A methionine on a loop of the target, a translation elongation factor EFTu/EF1A C-terminal domain-containing protein from Strongyloidea, offers a hydrophobic foothold beside strands rich in charged residues. The binder is a 125-residue nanobody, numbered sequentially along its chain. All structures and outcomes here are computed, and no binding has been measured.

Target: MKGLGMWMGHIGAVHVTNQIKTELYLLSQEENGRKIGIRSGFTDKLFCSTWDQVARFEIAQELLMPGEHAPATVTLMRNMPFKVGIPFTLRDGGTKQTIARGIVSELLEPVTVEKYNLKKATHHDD

Starting nanobody: QVQLQESGGGLVQAGGSLRLSCAASGRTRSIIAMGWFRQAPGKEREFVAAIHLIFDSTKYVDSVKGRFTISRDNSKNTVYLEMNSLKPEDTAVYYCGASTDLDVDLFDESDYDYWGQGTQVTVSS

Structure prediction before any mutation:
């Protein structure tokens, strides 16, 4: 069947990067998620495959409420292996509960994260 | 090779305010996060508030949300804790911690590599 070759490039490709686009779902309160929403600049522990890292989220809308989903760009401190379609979860550092789920939608070029002074890392919107 | 010095503690009446400062010196470029922990007499040290200095994000223990604000001065390698609406149960020695761990969990004191000597905060009724 000819359809097999059409999807191999985007399904099987693994790239190492610290920046990805995602579709992010914030768990509802009934799902034991947060009581309040999140905004761009939010961070927590992202769990993917066999690894975890602190992740910073830039959300495509001003406020993402529990039970909603939105596109979000994720930035990590270190490069990690990703492929499009791989799922991840986000855990609250205080309660240790899962507060969000997401799927990688796009792999972006790595960005330099400032770690030599007390300025925040800067990255641009897509 | 990071040194931390807290200041700004003292005696204050309930409902009052204090501003704690934590100045970092030495190899400050390696610092990823700074935070405040507190220890009341006879109790274990507990998380209060922290800031991720690269991602510029903040976290608070629930009991201080809306009353305490953590902030930083990038030019001075200094982090502040503004404490408003103070209660007697906020009485403790407040310690500043710093982490050089790229994967720091802001809530976890074991991820902080450097500590100050502490500053006493006493809230009287």
């Amino acid at each position: 069947m000819k359809g097999l070759g059409m999807w191999m490039g985007h399904i099987g490709a693994v790239h190492v990067t610290n920046q990805i686009k995602t579709e992010l779902y914030l768990l509802s309160q009934e799902e034991n998620g947060r009581k309040i929403g999140i905004r761009s600049g939010f961070t927590d522990k992202l769990f993917c495959s066999t690894w975890d890292q602190v992740a910073r989220f830039e959300i495509a809308q001003e406020l993402l409420m529990p039970g909603e989903h939105a596109p979000a760009t994720v930035t990590l401190m270190r490069n990690m292996p990703f492929k499009v379609g791989i799922p991840f979860t986000l855990r609250d550092g205080g309660t240790k509960q899962t507060i969000a789920r997401g799927i990688v939608s796009e792999l972006l070029e790595p960005v330099t994260v400032e770690k030599y002074n007390l300025k925040k890392a800067t990255h641009h919107d897509d | 090779q990071v040194q931390l010095q807290e200041s700004g503690g003292g005696l204050v009446q309930a409902g009052g305010s204090l501003r704690l400062s934590c100045a970092a010196s030495g190899r400050t470029r390696s610092i990823i996060a700074m935070g405040w922990f507190r220890q009341a007499p006879g109790k274990e040290r507990e998380f209060v508030a922290a800031i991720h200095l690269i991602f510029d994000s903040t976290k608070y223990v629930d009991s201080v949300k809306g009353r305490f604000t953590i902030s930083r001065d990038n030019s001075k390698n200094t982090v502040y804790l503004e404490m408003n609406s103070l209660k007697p149960e906020d009485t403790a020695v407040y310690y500043c911690g710093a982490s050089t761990d790229l994967d720091v969990d802001l809530f976890d004191e074991s991820d902080y590599d450097y500590w100050g000597q502490g500053t006493q905060v006493t809230v009287s009724s």

At the start, the binder's CDR2 gathers H52, I54 and F55 around that methionine, M77, while CDR3 pairs D103 and D105 with target R78 and K96. Each round is compared with the reference, the best design so far.

The first round, K59->S in CDR2, is expected to hurt badly. The lysine hydrogen-bonds to the backbone of target T43 and forms a salt bridge with D44. Serine is short and uncharged, so it probably replaces neither interaction, and no reliable complex is predicted.

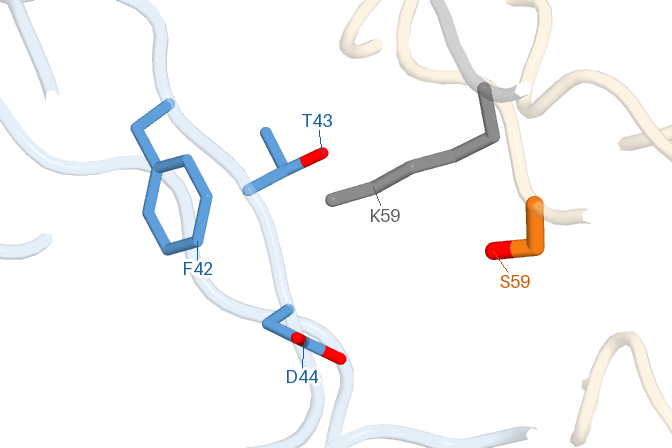
K59->S near target F42, T43 and D44, with the old side chain gray, the new one orange and target residues blue. Only one of the repeated predictions is pictured each time, with dashes for its possible hydrogen bonds; the text counts only contacts that most of the models share.

With H52->V, also in CDR2, predicted affinity decreases sharply. The histidine lies against target M77, whereas the valine variant finds no convincing placement. A small, branched side chain may be a poor stand-in for a flat ring here.

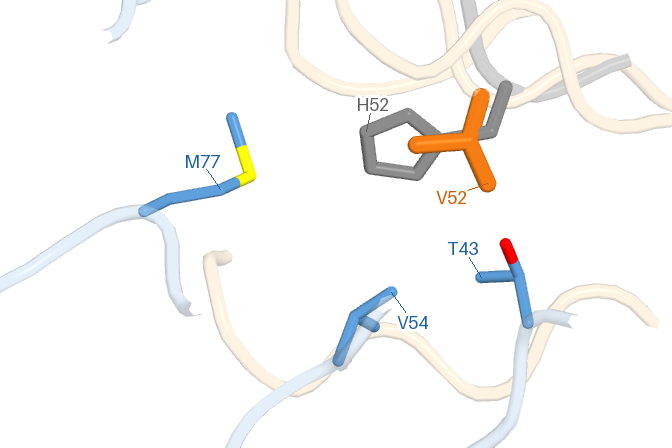
H52->V with target T43, V54 and M77.

The CDR3 pair D103->G/D105->E brings a large decrease in predicted affinity. The aspartates form salt bridges with target R78 and K96, respectively. One substitution removes a charge and the other extends its reach, but with no dependable model of the complex, this round cannot apportion the loss.

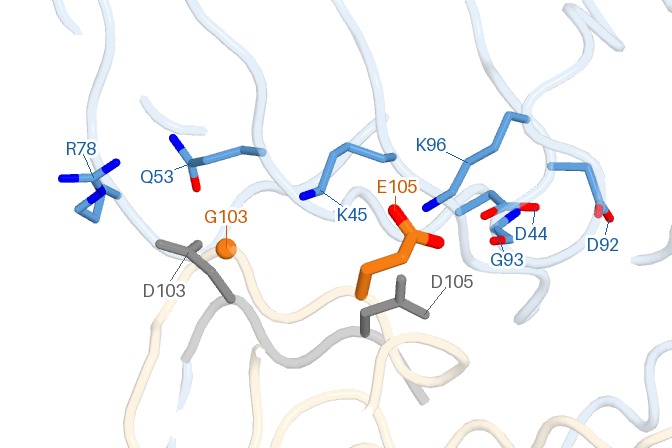
D103->G/D105->E amid target D44, K45, R78 and K96.

I54->P/D56->G in CDR2 is expected to help. Proline keeps isoleucine's contact with target M77 and trades V113 for K115. Where the aspartate only grazes target K120, glycine makes a backbone-to-backbone hydrogen bond with H123. Binder I32, H52 and F55 gain packing, although F55 loses its contact with target T43 and S57 its hydrogen bond there. A rigid residue near a flexible one may reshape the loop favorably. Both substitutions enter the reference.

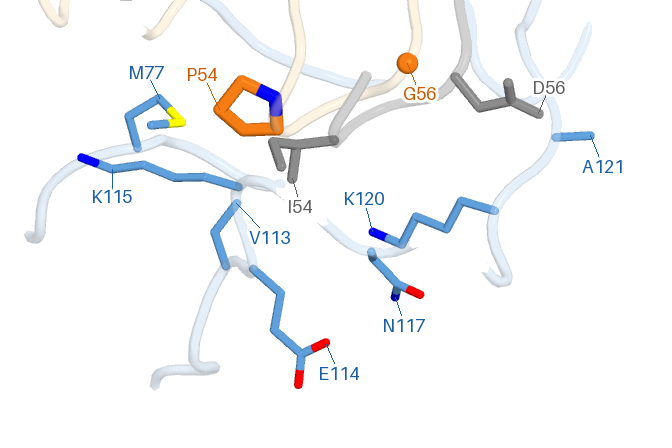
I54->P/D56->G beside target M77, V113, K115 and K120.

Predicted affinity decreases steeply with D105->L. Leucine gives up the salt bridge to target K96 and lies against D44, K45, V54 and G93. The added packing seems a poor trade for a well-placed charge in such polar surroundings.

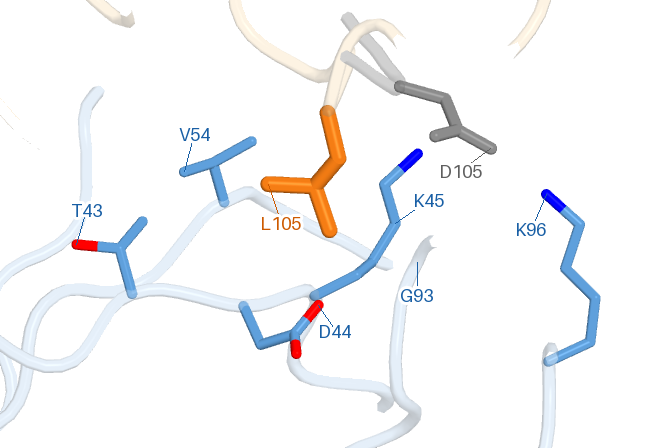
D105->L among target D44, K45, V54, G93 and K96.

For D103->N, predicted affinity increases. The salt bridge to target R78 goes, but the backbone hydrogen bond to K45 stays. Asparagine also packs against target K45 and Q53 and hydrogen-bonds to D52 and to the backbones of D52 and V54. Its amide can donate hydrogen bonds, which a carboxylate cannot, and this likely suits the strand. N103 is carried forward.

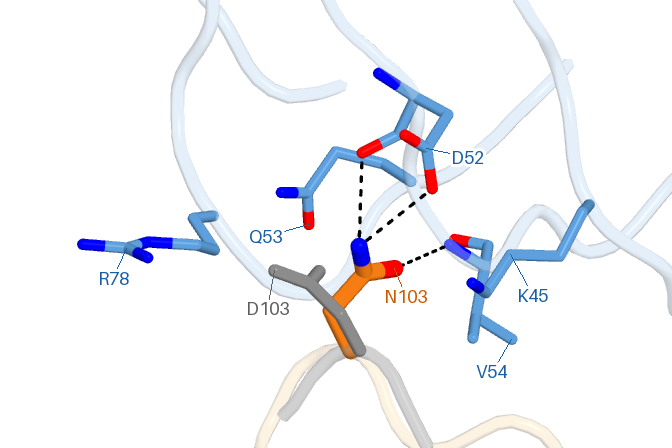
D103->N with target K45, D52, Q53, V54 and R78.

Combining CDR1 and CDR2 substitutions, I31->F/K59->N is expected to hurt considerably. Phenylalanine reaches target L118, where isoleucine only brushes K115 and Y116. Asparagine, however, hardly meets target T43, forfeiting lysine's hydrogen bond there and its salt bridges to D44 and, in this reference, D125. The binder shifts and loses other contacts with the target's C-terminal tail. Losing the lysine is a plausible cause, though the two substitutions are not separated.

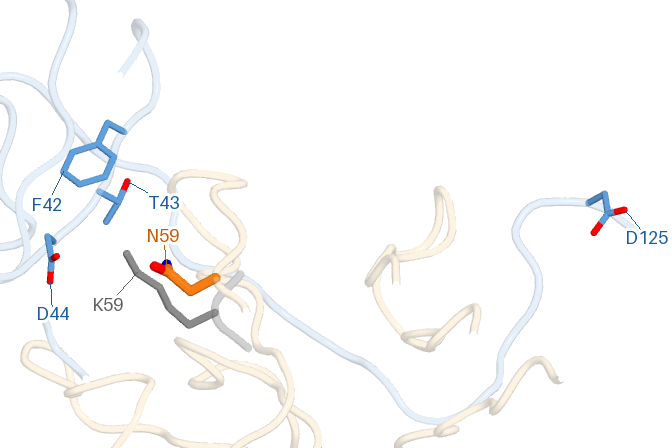
K59->N near target F42, T43, D44 and D125.

F55->M causes a major decrease in predicted affinity. The CDR2 phenylalanine nestles among target T43, V54, A55, R56, T75, L76, M77 and V113. With methionine, no trustworthy complex emerges, suggesting that a flexible hydrophobic chain cannot fill this pocket as the ring does.

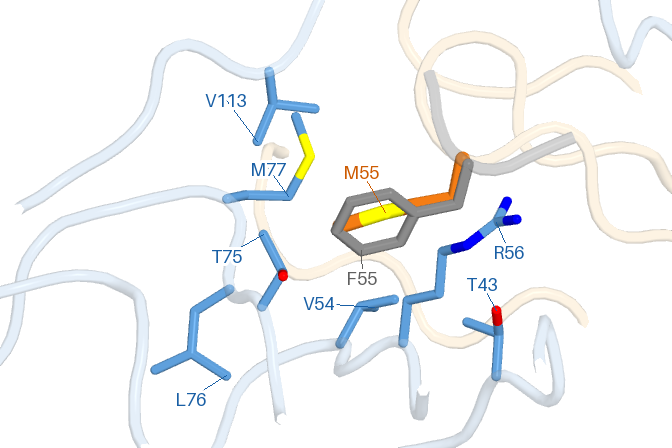
F55->M surrounded by target T43, V54, R56, T75, L76, M77 and V113.

G56->S leaves predicted affinity about the same. In the current model glycine only skims target A121, T122 and H123, while serine packs against K120 and makes a backbone hydrogen bond to H123. There appears to be room for a small side chain but little reward, and G56 stays.

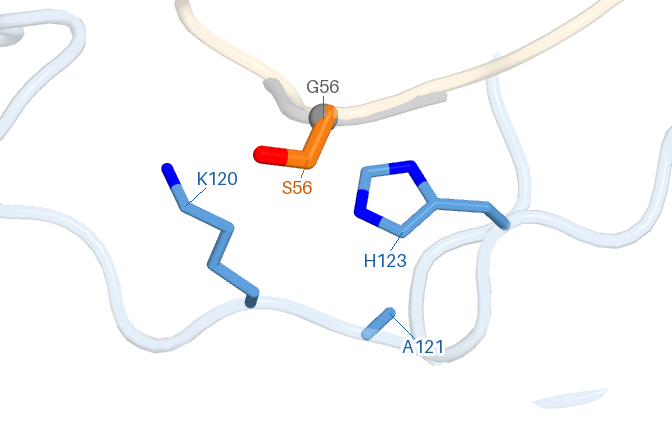
G56->S next to target K120, A121 and H123.

At the neighboring position, S57->A is expected to help. Alanine keeps the packing against target T43 and drops serine's hydrogen bond to D125. The contacts alone do not explain the gain, though the hydroxyl may cost more to take out of water than its bond repays. A57 joins the reference.

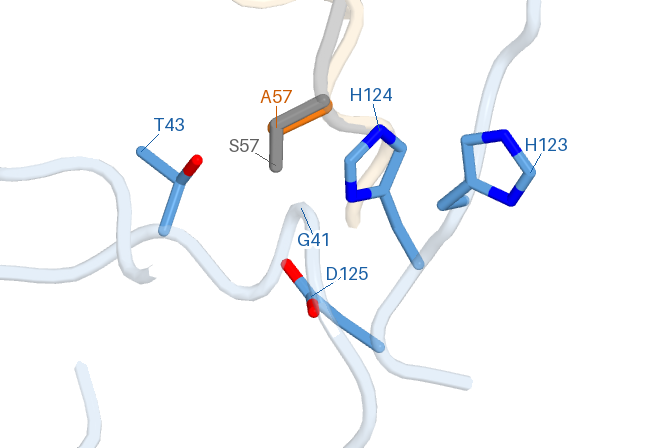
S57->A with target T43, H123, H124 and D125.

L53->I in CDR2 makes no real difference to predicted affinity. Leucine is only in glancing contact with target K115, N117 and L118, and isoleucine with K115. Binder T58 loses its packing against target T122, but this peripheral spot seems to accept either isomer. The reference keeps L53.

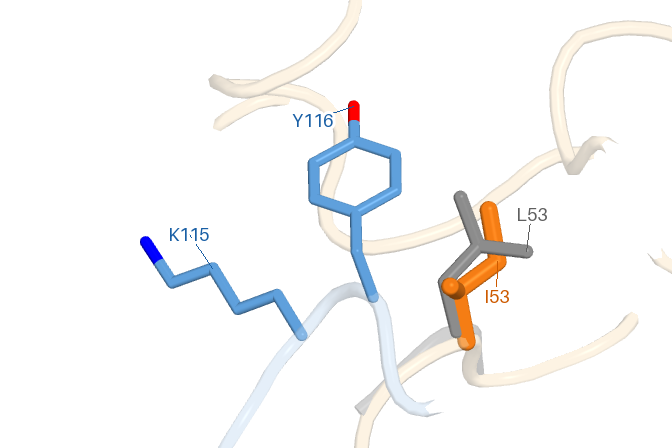
L53->I beside target K115 and Y116.

On its own, D105->E is expected to hurt greatly. Glutamate retains the salt bridge to target K96 and adds one to R91, but also brings its negative charge close to D44. Farther off, binder K65 loses its salt bridge with target D126. Since leucine also fares badly, the position seems to need aspartate's short reach as well as its charge.

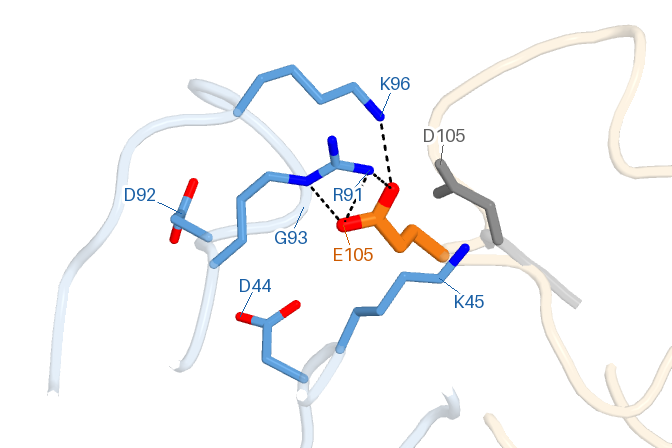
D105->E among target D44, K45, R91, G93 and K96.

Predicted affinity decreases with L53->W. Of leucine's light contacts, the larger ring keeps only a faint one with target L118. Binder T58 again leaves target T122, but it does so with isoleucine too, so the contacts do not account for the difference. Bulk may simply be awkward here.

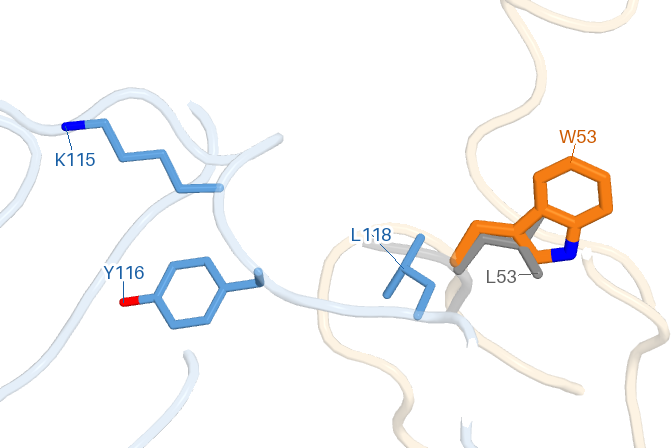
L53->W near target K115, Y116 and L118.

A57->Q/K59->H is expected to hurt severely. It puts a longer polar side chain where alanine meets target T43 and removes the lysine that bridges D44 and D125. No credible binding arrangement results. Either substitution could be responsible, although every replacement of K59 so far accompanies a large predicted loss.

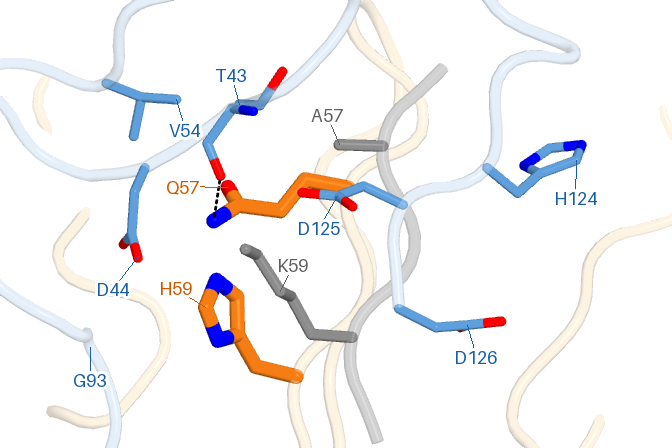
A57->Q/K59->H with target T43, D44, H124 and D125.

The reversion N103->D decreases predicted affinity by a wide margin. Aspartate recovers the salt bridge to target R78 and keeps the backbone bond to K45, but loses the hydrogen bonds to D52 and V54 and the packing on K45 and Q53. This reinforces the inference that the amide's network is worth more than the charge pair.

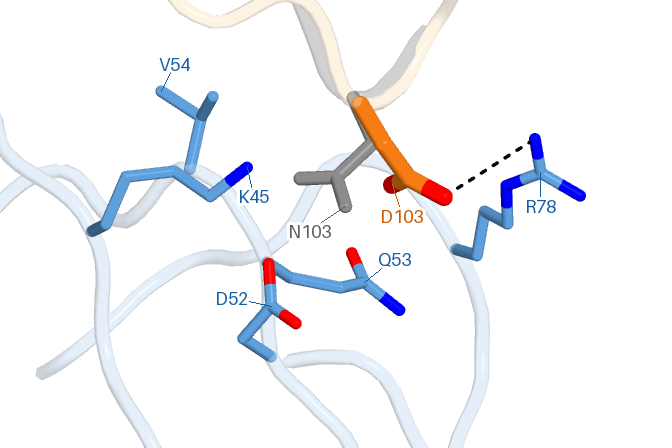
N103->D beside target K45, D52, Q53, V54 and R78.

In CDR3, F107->L is expected to hurt substantially. Both side chains rest on target G93 and G94, yet with leucine, binder R29, P54 and T58 lose their packing against target Y116, K115 and T122. Glycines leave the backbone exposed, and a flat ring may cover it better and steady the whole binder.

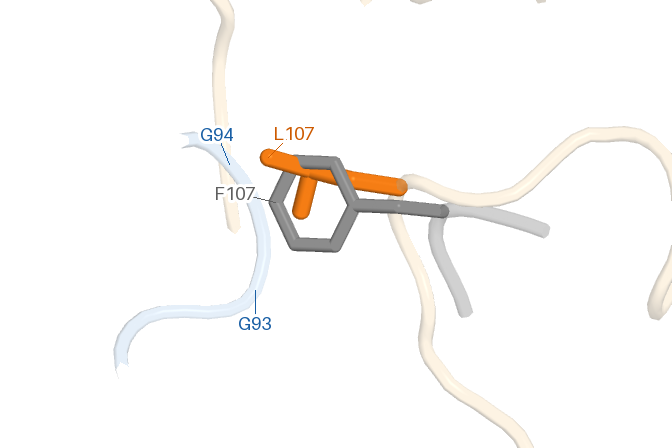
F107->L against target G93 and G94.

With P54->V, predicted affinity decreases. The binder's valine holds on to target M77 but swaps K115 for V113, much like the original isoleucine. Binder R29, I32 and F55 also lose contacts, with target Y116, K115 and V113. Proline's constraint on the backbone probably helps position the surrounding residues.

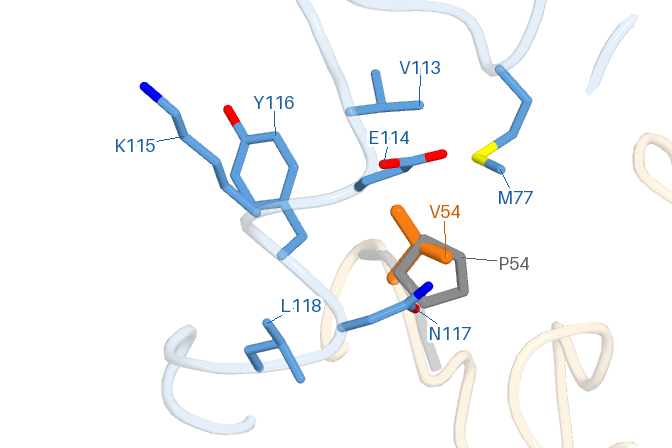
P54->V near target M77, V113, K115 and Y116.

F55->Y produces a large decrease in predicted affinity. Tyrosine keeps the backbone hydrogen bond to target R56 and adds bonds to the backbones of V54, T75 and M77, but no longer packs against T75 and L76. Binder I32, T58 and K65 lose contacts too. Together with the methionine result, this suggests a pocket fitted to a plain aromatic ring, where even a hydrogen-bonded hydroxyl is unwelcome.

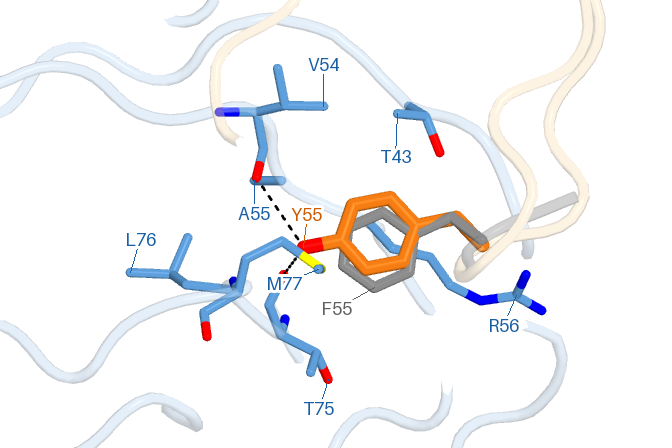
F55->Y within target T43, V54, A55, R56, T75, L76 and M77.

The best design overall carries I54->P/D56->G/S57->A/D103->N. Its predicted affinity is far higher than that of the start, and its interface is modelled with confidence.

Final nanobody: QVQLQESGGGLVQAGGSLRLSCAASGRTRSIIAMGWFRQAPGKEREFVAAIHLPFGATKYVDSVKGRFTISRDNSKNTVYLEMNSLKPEDTAVYYCGASTDLNVDLFDESDYDYWGQGTQVTVSS

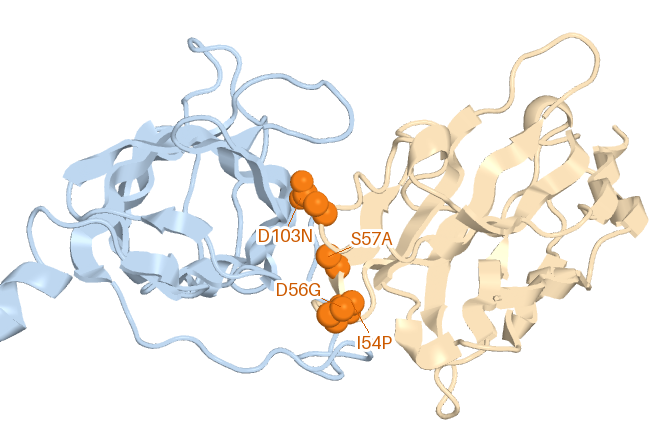
The final complex, with the target pale blue, the binder pale orange and side chains that differ from the start as orange spheres.

Against this target, the predictions favor a CDR2 that seats phenylalanine at 55 in the pocket lined by target V54, L76 and M77, with histidine at 52 and proline at 54 also against M77. They favor small residues at 56 and 57, glycine or serine at the former and alanine at the latter, and lysine at 59 to reach target T43, D44 and D125. Position 53 accepts leucine or isoleucine. In CDR3, they favor asparagine at 103 for the strand from target D52 to V54, aspartate at 105 for K96, and phenylalanine at 107 over G93 and G94.

The predictions disfavor replacing K59, trading the rings at 52, 55 or 107 for nonaromatic side chains, and putting tryptophan at 53 or valine at 54. They also argue against a hydroxyl on the ring at 55, a negative charge at 103 and a longer acid or leucine at 105, even where these offer new contacts.